Researcher: The target is bacterial small ribosomal subunit protein uS5: MRPGFEEVVVNIGRVTKVVKGGRRFRFNALVVVGDKNGTIGFGLGKAKEVPDAIKKAVDDAFKNLIKVNIKGTTIAHDIEHKYNSSRILLRPASEGTGVIAGGSARPVIELAGIKDILTKSLGSNNPYNVVRATVDALSRIKA

The starting nanobody, numbered sequentially, is: QVQLQESGGGLVQAGGSLRLSCAASGNNLRYNVMGWYRQAPGKEREFVAAIQINGKTIYADSVKGRFTISRDNAKNTVYLQMNSLKPEDTAVYYCASLSLRYWGQGTQVTVSS

In silico complex, binder last:
Amino acid sequence: MRPGFEEVVVNIGRVTKVVKGGRRFRFNALVVVGDKNGTIGFGLGKAKEVPDAIKKAVDDAFKNLIKVNIKGTTIAHDIEHKYNSSRILLRPASEGTGVIAGGSARPVIELAGIKDILTKSLGSNNPYNVVRATVDALSRIKA
Amino acid sequence: QVQLQESGGGLVQAGGSLRLSCAASGNNLRYNVMGWYRQAPGKEREFVAAIQINGKTIYADSVKGRFTISRDNAKNTVYLQMNSLKPEDTAVYYCASLSLRYWGQGTQVTVSS
Repeated sequence: MRPGFEEVVVNIGRVTKVVKGGRRFRFNALVVVGDKNGTIGFGLGKAKEVPDAIKKAVDDAFKNLIKVNIKGTTIAHDIEHKYNSSRILLRPASEGTGVIAGGSARPVIELAGIKDILTKSLGSNNPYNVVRATVDALSRIKA
Repeated sequence: QVQLQESGGGLVQAGGSLRLSCAASGNNLRYNVMGWYRQAPGKEREFVAAIQINGKTIYADSVKGRFTISRDNAKNTVYLQMNSLKPEDTAVYYCASLSLRYWGQGTQVTVSS
């Protein structure tokens, strides 16, 4: 873990690979990292064991950090972004509103350091697509 | 501060059952992936089971079909039901927040043959 960053495992999946002679299992992990001060990243890891998959996902997340423009406790303007079949809507909110976000989007927003925001997730609830759409939306917020 | 306290370990004969409990206190666990790990003497800590925010569960191959992880969000507690125990299951069992890298102190499970 890097100093100043937090890590949240958003999803752990199990992948069954059918091969000659039986089934083989691998795990995948989706991780979000962030400093709660406008820097976040996300990553994927695959391994035979869950701890290894998480470690790989954390390493991957730190290779892809992005900056988020935060205005006070919220964001400066509305934004909508789509990745694959997932669409995320983000809207500024007044101080005291809190983070209104479901499932996979919430860790992204919280680890970015946003304290007040309205969000809506439309379409697929696939955790990777939602995390990617949310990160991409945040990266496009103008100062 | 997050604290995790395991209970329910003990000595049991092969084929028997135990139920482990993990009571969590502190903030930031409401939407976390929770899990169990175990460590036998002289071995590295190994993954046992995890339960995701949506309730989906994941198990290590060595325990699948015998162990069941569950969660009671109202009590902020995670459980591990262990059935058909084998001597190979002997270990210290740790509750963990997989997301936040918090570990309990562990509870000893000993399975006699």

Modeller: All structures and binding effects here are computed predictions, not measurements.

Researcher: Consider asparagine in place of the nanobody's Tyr59, whose backbone hydrogen-bonds to target Arg14, and phenylalanine in place of Leu100, which grazes target Glu7. Does predicted binding rise, fall or hold?

Modeller: It holds, and the parent sequence stays. Both contacts persist, probably because neither depends much on the side chain.

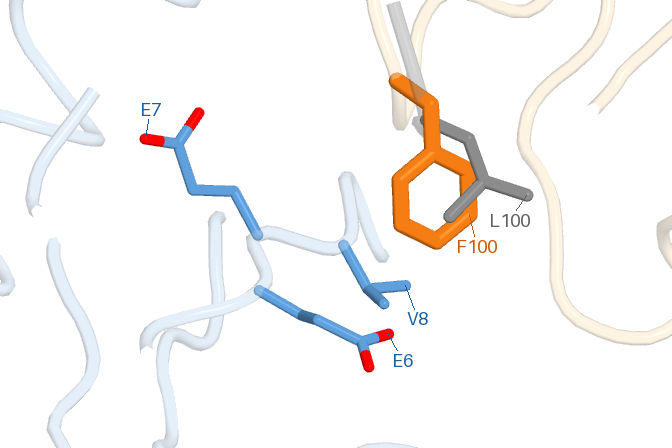
Phenylalanine replacing Leu100 near target Glu7, with old side chains gray, new ones orange and target residues blue. These views use one predicted model apiece and draw its polar contacts as dashes; only those that persist from model to model count as bonds in the text.

Researcher: In CDR3, Ser99 touches target Val8 and hydrogen-bonds to Val9's backbone. Tyrosine in place of Ser99, with alanine in place of Leu100, would impair recognition. True?

Modeller: True, as modelled. No reliable pose emerges. Tyrosine may crowd the target strand, though alanine could also contribute.

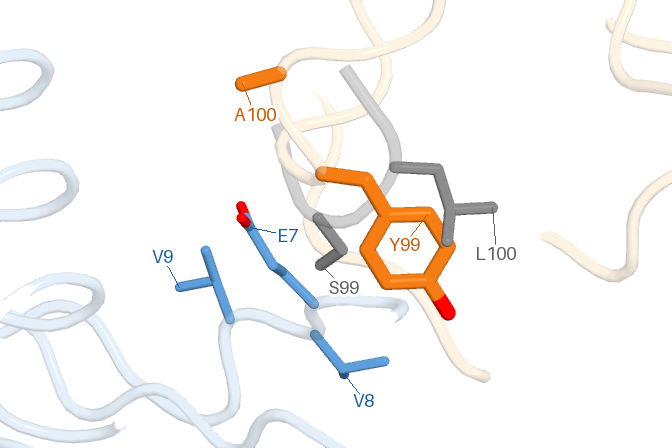
Tyr99 and Ala100 overlaid on the parent pose beside target Glu7, Val8 and Val9.

Researcher: Would isoleucine in place of CDR1's Tyr31, which rests against target Arg106, be a gain or a loss?

Modeller: A predicted gain, giving a new parent sequence. Ile31 makes no stable contact, but the nanobody shifts: Asn32 meets target Val9 and Leu98 meets Val50, while Arg101 loses its salt bridge to target Glu7. Removing the ring may permit a better seating.

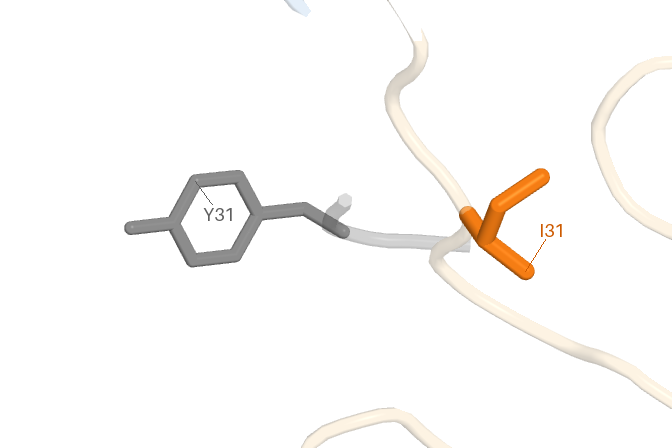
Isoleucine replacing Tyr31, with the earlier binder superposed on the new pose.

Researcher: Consider proline in place of Leu98, which lies against target Val50 and Pro51. What happens to binding?

Modeller: It is predicted to fall sharply, with no dependable pose. Proline probably sacrifices hydrophobic reach and distorts CDR3.

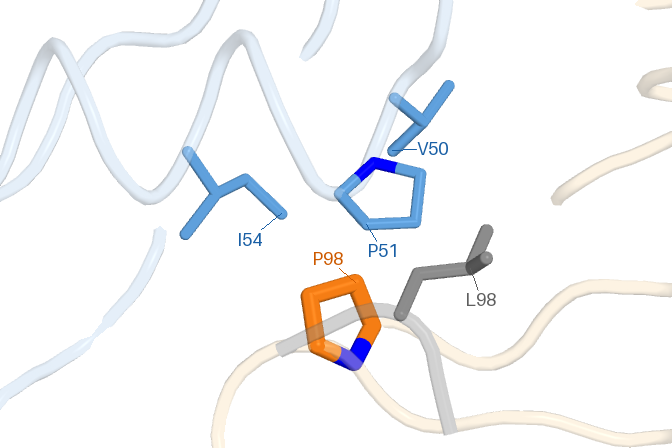
Proline replacing Leu98 near target Val50, Pro51 and Ile54.

Researcher: CDR2's Lys56 just brushes target Val10 and Asn11. Glutamine in its place would impair recognition. True?

Modeller: True in the prediction, and the pose becomes uncertain. Such light contacts do not explain why.

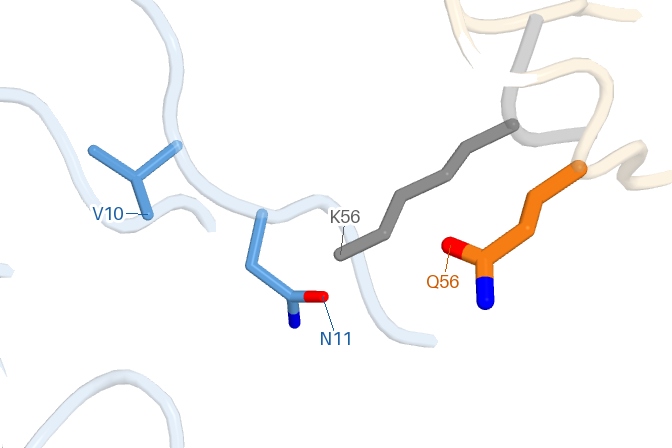
Glutamine replacing Lys56 near target Val10 and Asn11.

Researcher: Would leucine in place of Ile58, which contacts target Ile12 and Arg14, help or hurt?

Modeller: It is expected to help, and joins the parent sequence. Leu58 lies against target Arg14 and Phe27, suggesting that branching farther from the backbone suits this patch.

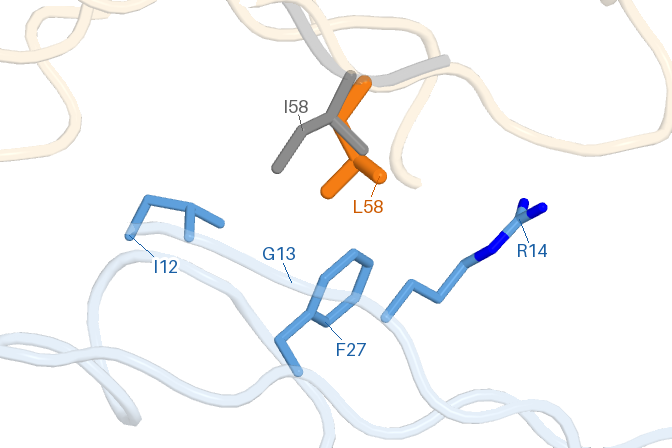
Leucine replacing Ile58 among target Ile12, Gly13, Arg14 and Phe27.

Researcher: Consider lysine in place of Asn32 and isoleucine in place of Val33. Both original residues touch target Val9; Asn32 also hydrogen-bonds to the target's Glu7 backbone, and Val33 reaches its Ile54. How does binding respond?

Modeller: Predicted binding drops steeply, and no convincing pose remains. Either larger side chain might crowd the strand.

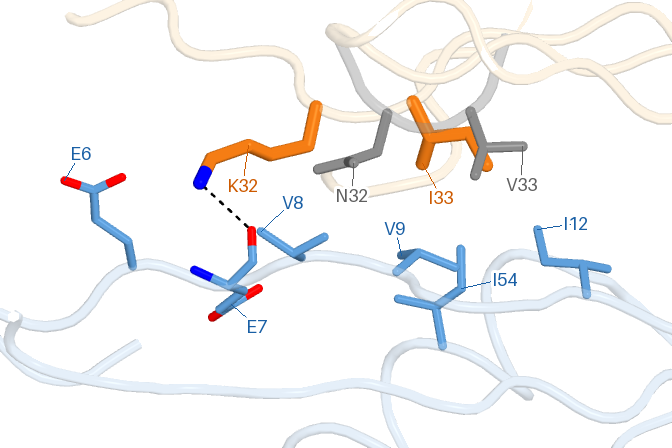
Lys32 and Ile33 near target Glu7, Val9 and Ile54.

Researcher: Alanine in place of Asn32, with leucine in place of Tyr59, would impair recognition. True?

Modeller: True, by prediction. Leu59 keeps the backbone bond to target Arg14, but Ala32 only skims Val9, and the nanobody's Gln52 leaves target Ile12. Losing asparagine's hydrogen bond is a plausible cause, though untested alone.

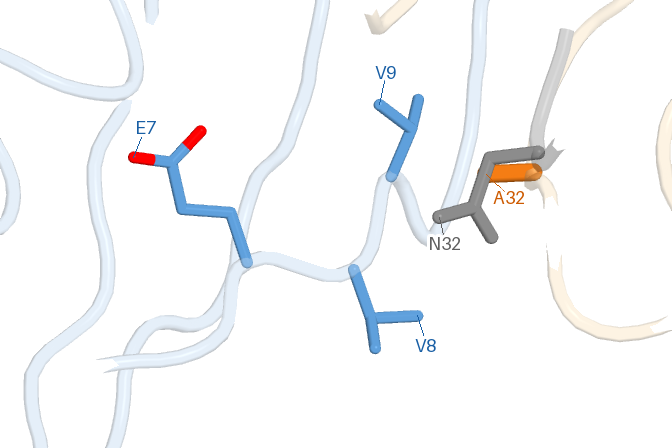
Alanine replacing Asn32 beside target Glu7, Val8 and Val9.

Researcher: Gln52 hydrogen-bonds to the target backbone at Val10 and Ile12, while Asn54 has no lasting contact. Would asparagine in place of Gln52, with aspartate in place of Asn54, be a gain or a loss?

Modeller: A computed gain, and both carry forward. Asn52 bonds to the target's Val9 backbone, Asp54 grazes its Val10, and Leu58 adds contacts with its Ile12 and Gly13, although Lys56 and Tyr59 lose hydrogen bonds. The shorter amide may let CDR2 settle differently, but the credit belongs to the pair.

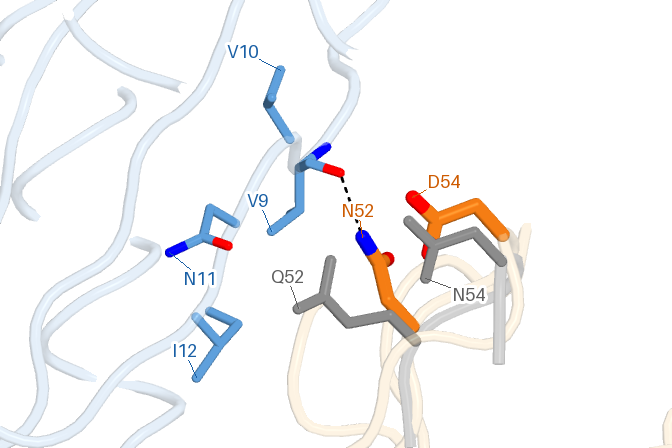
Asn52 and Asp54 along target Val9 to Ile12.

Researcher: Consider phenylalanine in place of Leu29, which has no stable contact, and aspartate in place of Asn32, still against target Glu7 and Val9. Does binding rise, fall or hold?

Modeller: It falls in the model. Neither new residue engages the target, and the pose moves, separating Tyr37 from target Glu49. The acidic strand may repel aspartate, though phenylalanine could share the blame.

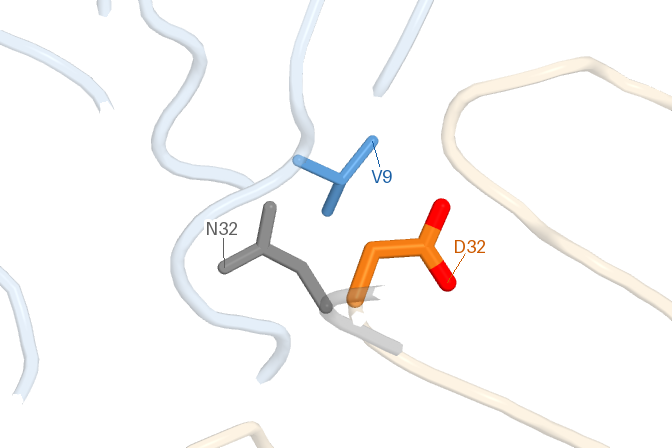
Aspartate replacing Asn32 near target Val9, with the poses superposed.

Researcher: Arg101 touches target Pro51 and sits near the like-charged Lys55. Lysine in place of Arg101 would impair recognition. True?

Modeller: True, as predicted. Lys101 keeps that Pro51 contact and even adds a salt bridge to target Asp52, so the contacts leave the decline unexplained.

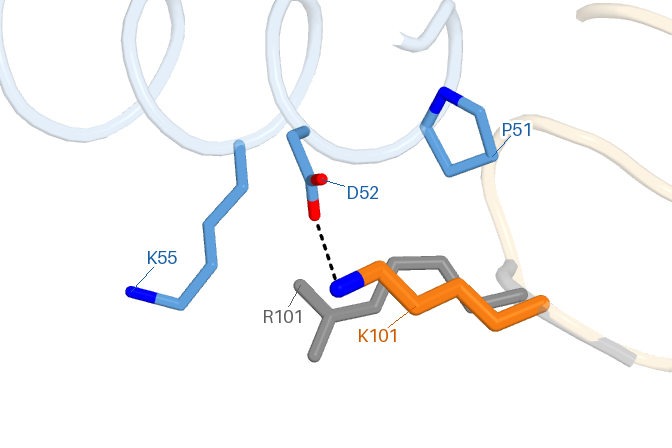
Lysine replacing Arg101 near target Pro51, Asp52 and Lys55.

Researcher: Asn28 makes no steady contact, and Val33 touches target Val9 and Ile54. Would isoleucine in place of Asn28, with threonine in place of Val33, be a gain or a loss?

Modeller: A predicted gain, and both enter the parent sequence. Ile28 stays unengaged, while Thr33 pairs backbone to backbone with target Val9 and also hydrogen-bonds to the Val9 and Val10 backbone. The nanobody shifts, bringing Asn27 to target Glu110 and Arg30 to Arg106, and taking Tyr37 off Glu49. Threonine's hydroxyl on a valine-sized side chain plausibly helps, though it is not tested alone.

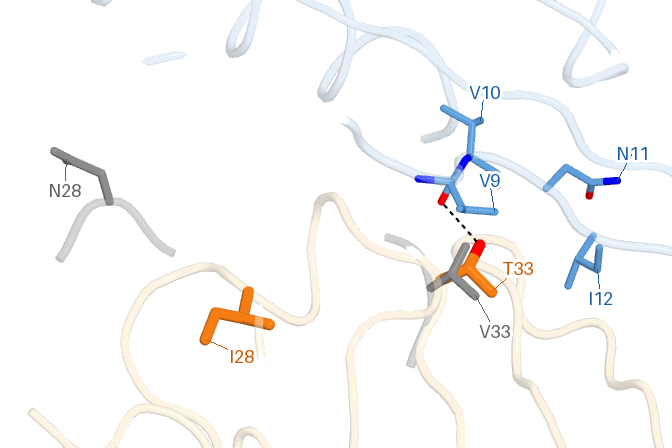
Ile28 and Thr33 with target Val9 to Ile12, the poses superposed.

Researcher: Consider phenylalanine alone in place of the noncontacting Leu29. What does binding do?

Modeller: It is predicted to fall a long way. Phe29 stays off the target, while Asn27, Arg30 and Leu98 lose contacts with target Glu110, Arg106 and Ile12, respectively. The ring may disturb CDR1 in this sequence.

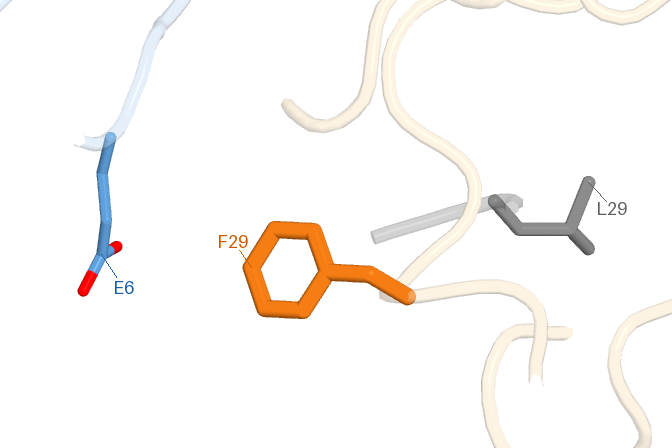
Phenylalanine replacing Leu29 near target Glu6, with the poses superposed.

Researcher: Lys56 now has no steady contact. Asparagine in its place would impair recognition. True?

Modeller: True, computationally. Asn56 also stays unengaged, and Asn27 loses its bond to target Glu110. Both amides fare worse here, hinting at an indirect role for lysine's charge.

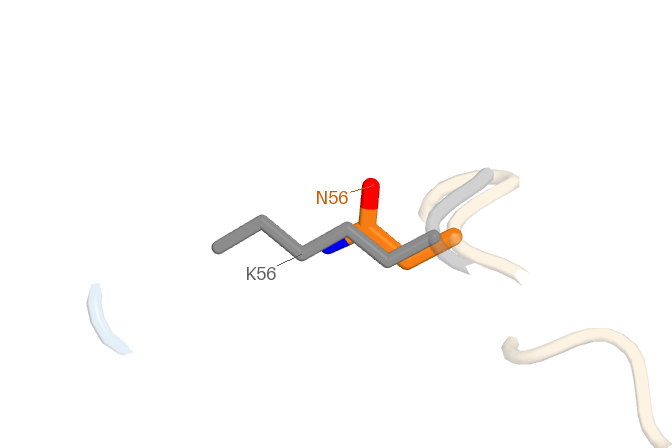
Asparagine replacing Lys56.

Researcher: Asn32 now touches target Val8, and Arg101 forms a salt bridge with target Glu6. Would leucine in place of Asn32, with histidine in place of Arg101, help or hurt?

Modeller: It is expected to hurt. Leu32 touches target Val8 and Pro107, and His101 meets Met1 and hydrogen-bonds to Glu7. The pose shifts, moving Arg30 from target Arg106 to Glu6. Losing Arg101's salt bridge may matter, but the substitutions cannot be separated.

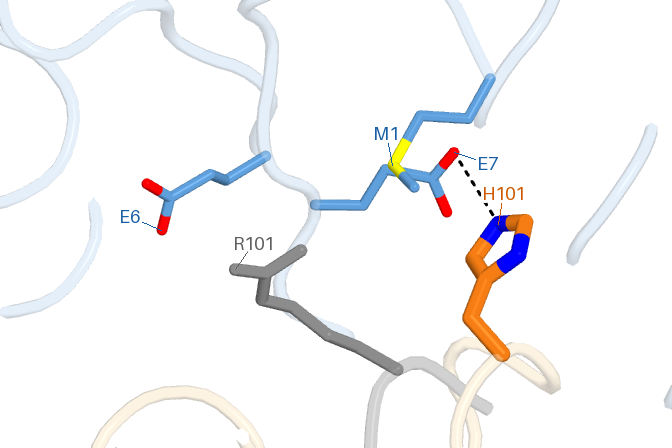
Histidine replacing Arg101 near target Met1, Glu6 and Glu7.

Researcher: Consider phenylalanine in place of Leu29 with glycine in place of Leu100, neither leucine holding a steady contact. Does binding rise, fall or hold?

Modeller: Predicted binding rises, and both are kept. Neither new residue engages the target, but Arg30 gains a salt bridge to target Glu110, Ile31 reaches Val8 and Arg101 reaches Met1, while Asn27's bond is lost. Since Phe29 alone does badly, glycine makes the difference in this background, perhaps by freeing CDR3.

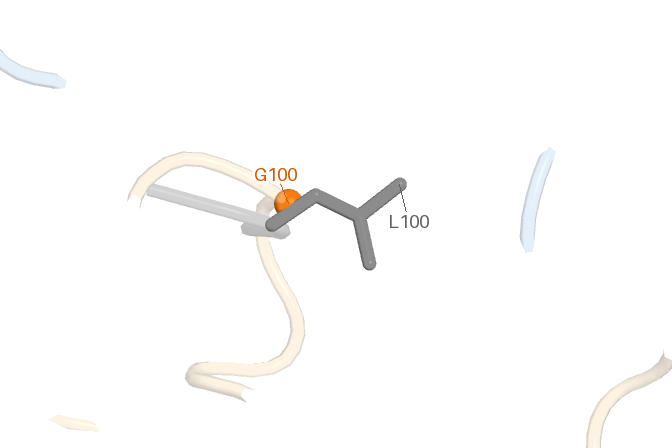
Glycine replacing Leu100.

Researcher: Arginine in place of that noncontacting Gly100 would impair recognition. True?

Modeller: True, as modelled. Arg100 merely brushes target Pro51, while Ile31 leaves target Glu110 and Arg101 leaves Met1. This fits a need for room or flexibility alongside Phe29.

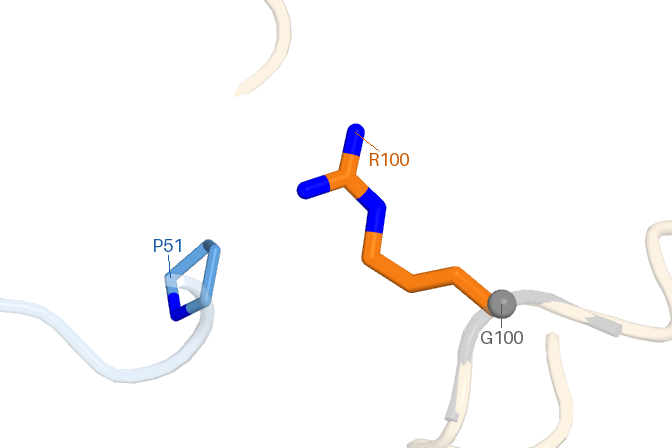
Arginine replacing Gly100 near target Pro51.

Researcher: Which design is best overall?

Modeller: The mutant carrying Ile28, Phe29, Ile31, Thr33, Asn52, Asp54, Leu58 and Gly100. It has a confident modelled interface and is predicted to bind far better than the start: QVQLQESGGGLVQAGGSLRLSCAASGNIFRINTMGWYRQAPGKEREFVAAINIDGKTLYADSVKGRFTISRDNAKNTVYLQMNSLKPEDTAVYYCASLSGRYWGQGTQVTVSS

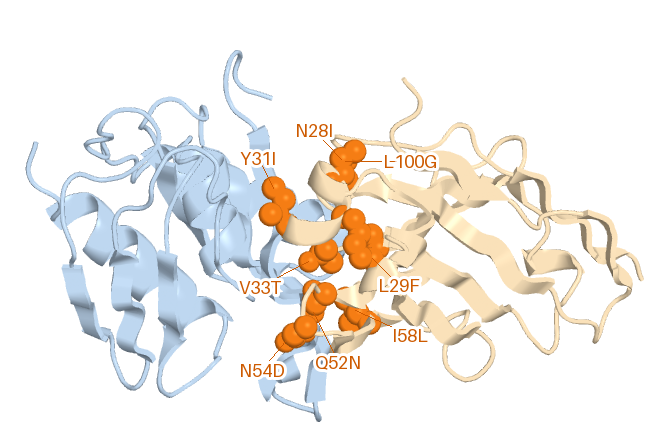
The final complex, with the target pale blue, the binder pale orange and changed side chains as orange spheres.

Researcher: What does this target want from a binder?

Modeller: The predictions favor compact polar side chains along its Glu6 to Arg14 strand: Asn32 against target Val8, and Thr33, Asn52 and Ser99 hydrogen-bonding to the strand's backbone. Aliphatic residues supply the packing, with Leu58 on target Ile12 and Phe27, Leu98 on Val9, Ile12 and Ile54, and Ile31 on Val8 and the Arg106 helix. Salt bridges flank these, from the nanobody's Arg101, Arg30 and Asp61 to target Glu6, Glu110 and Arg14, respectively.

They disfavor proline at binder position 98, amides at 56, lysine at 101, and Phe29 without Gly100. Replacing Asn32 or enlarging Ser99 also looks unfavorable, though that evidence comes only from paired substitutions.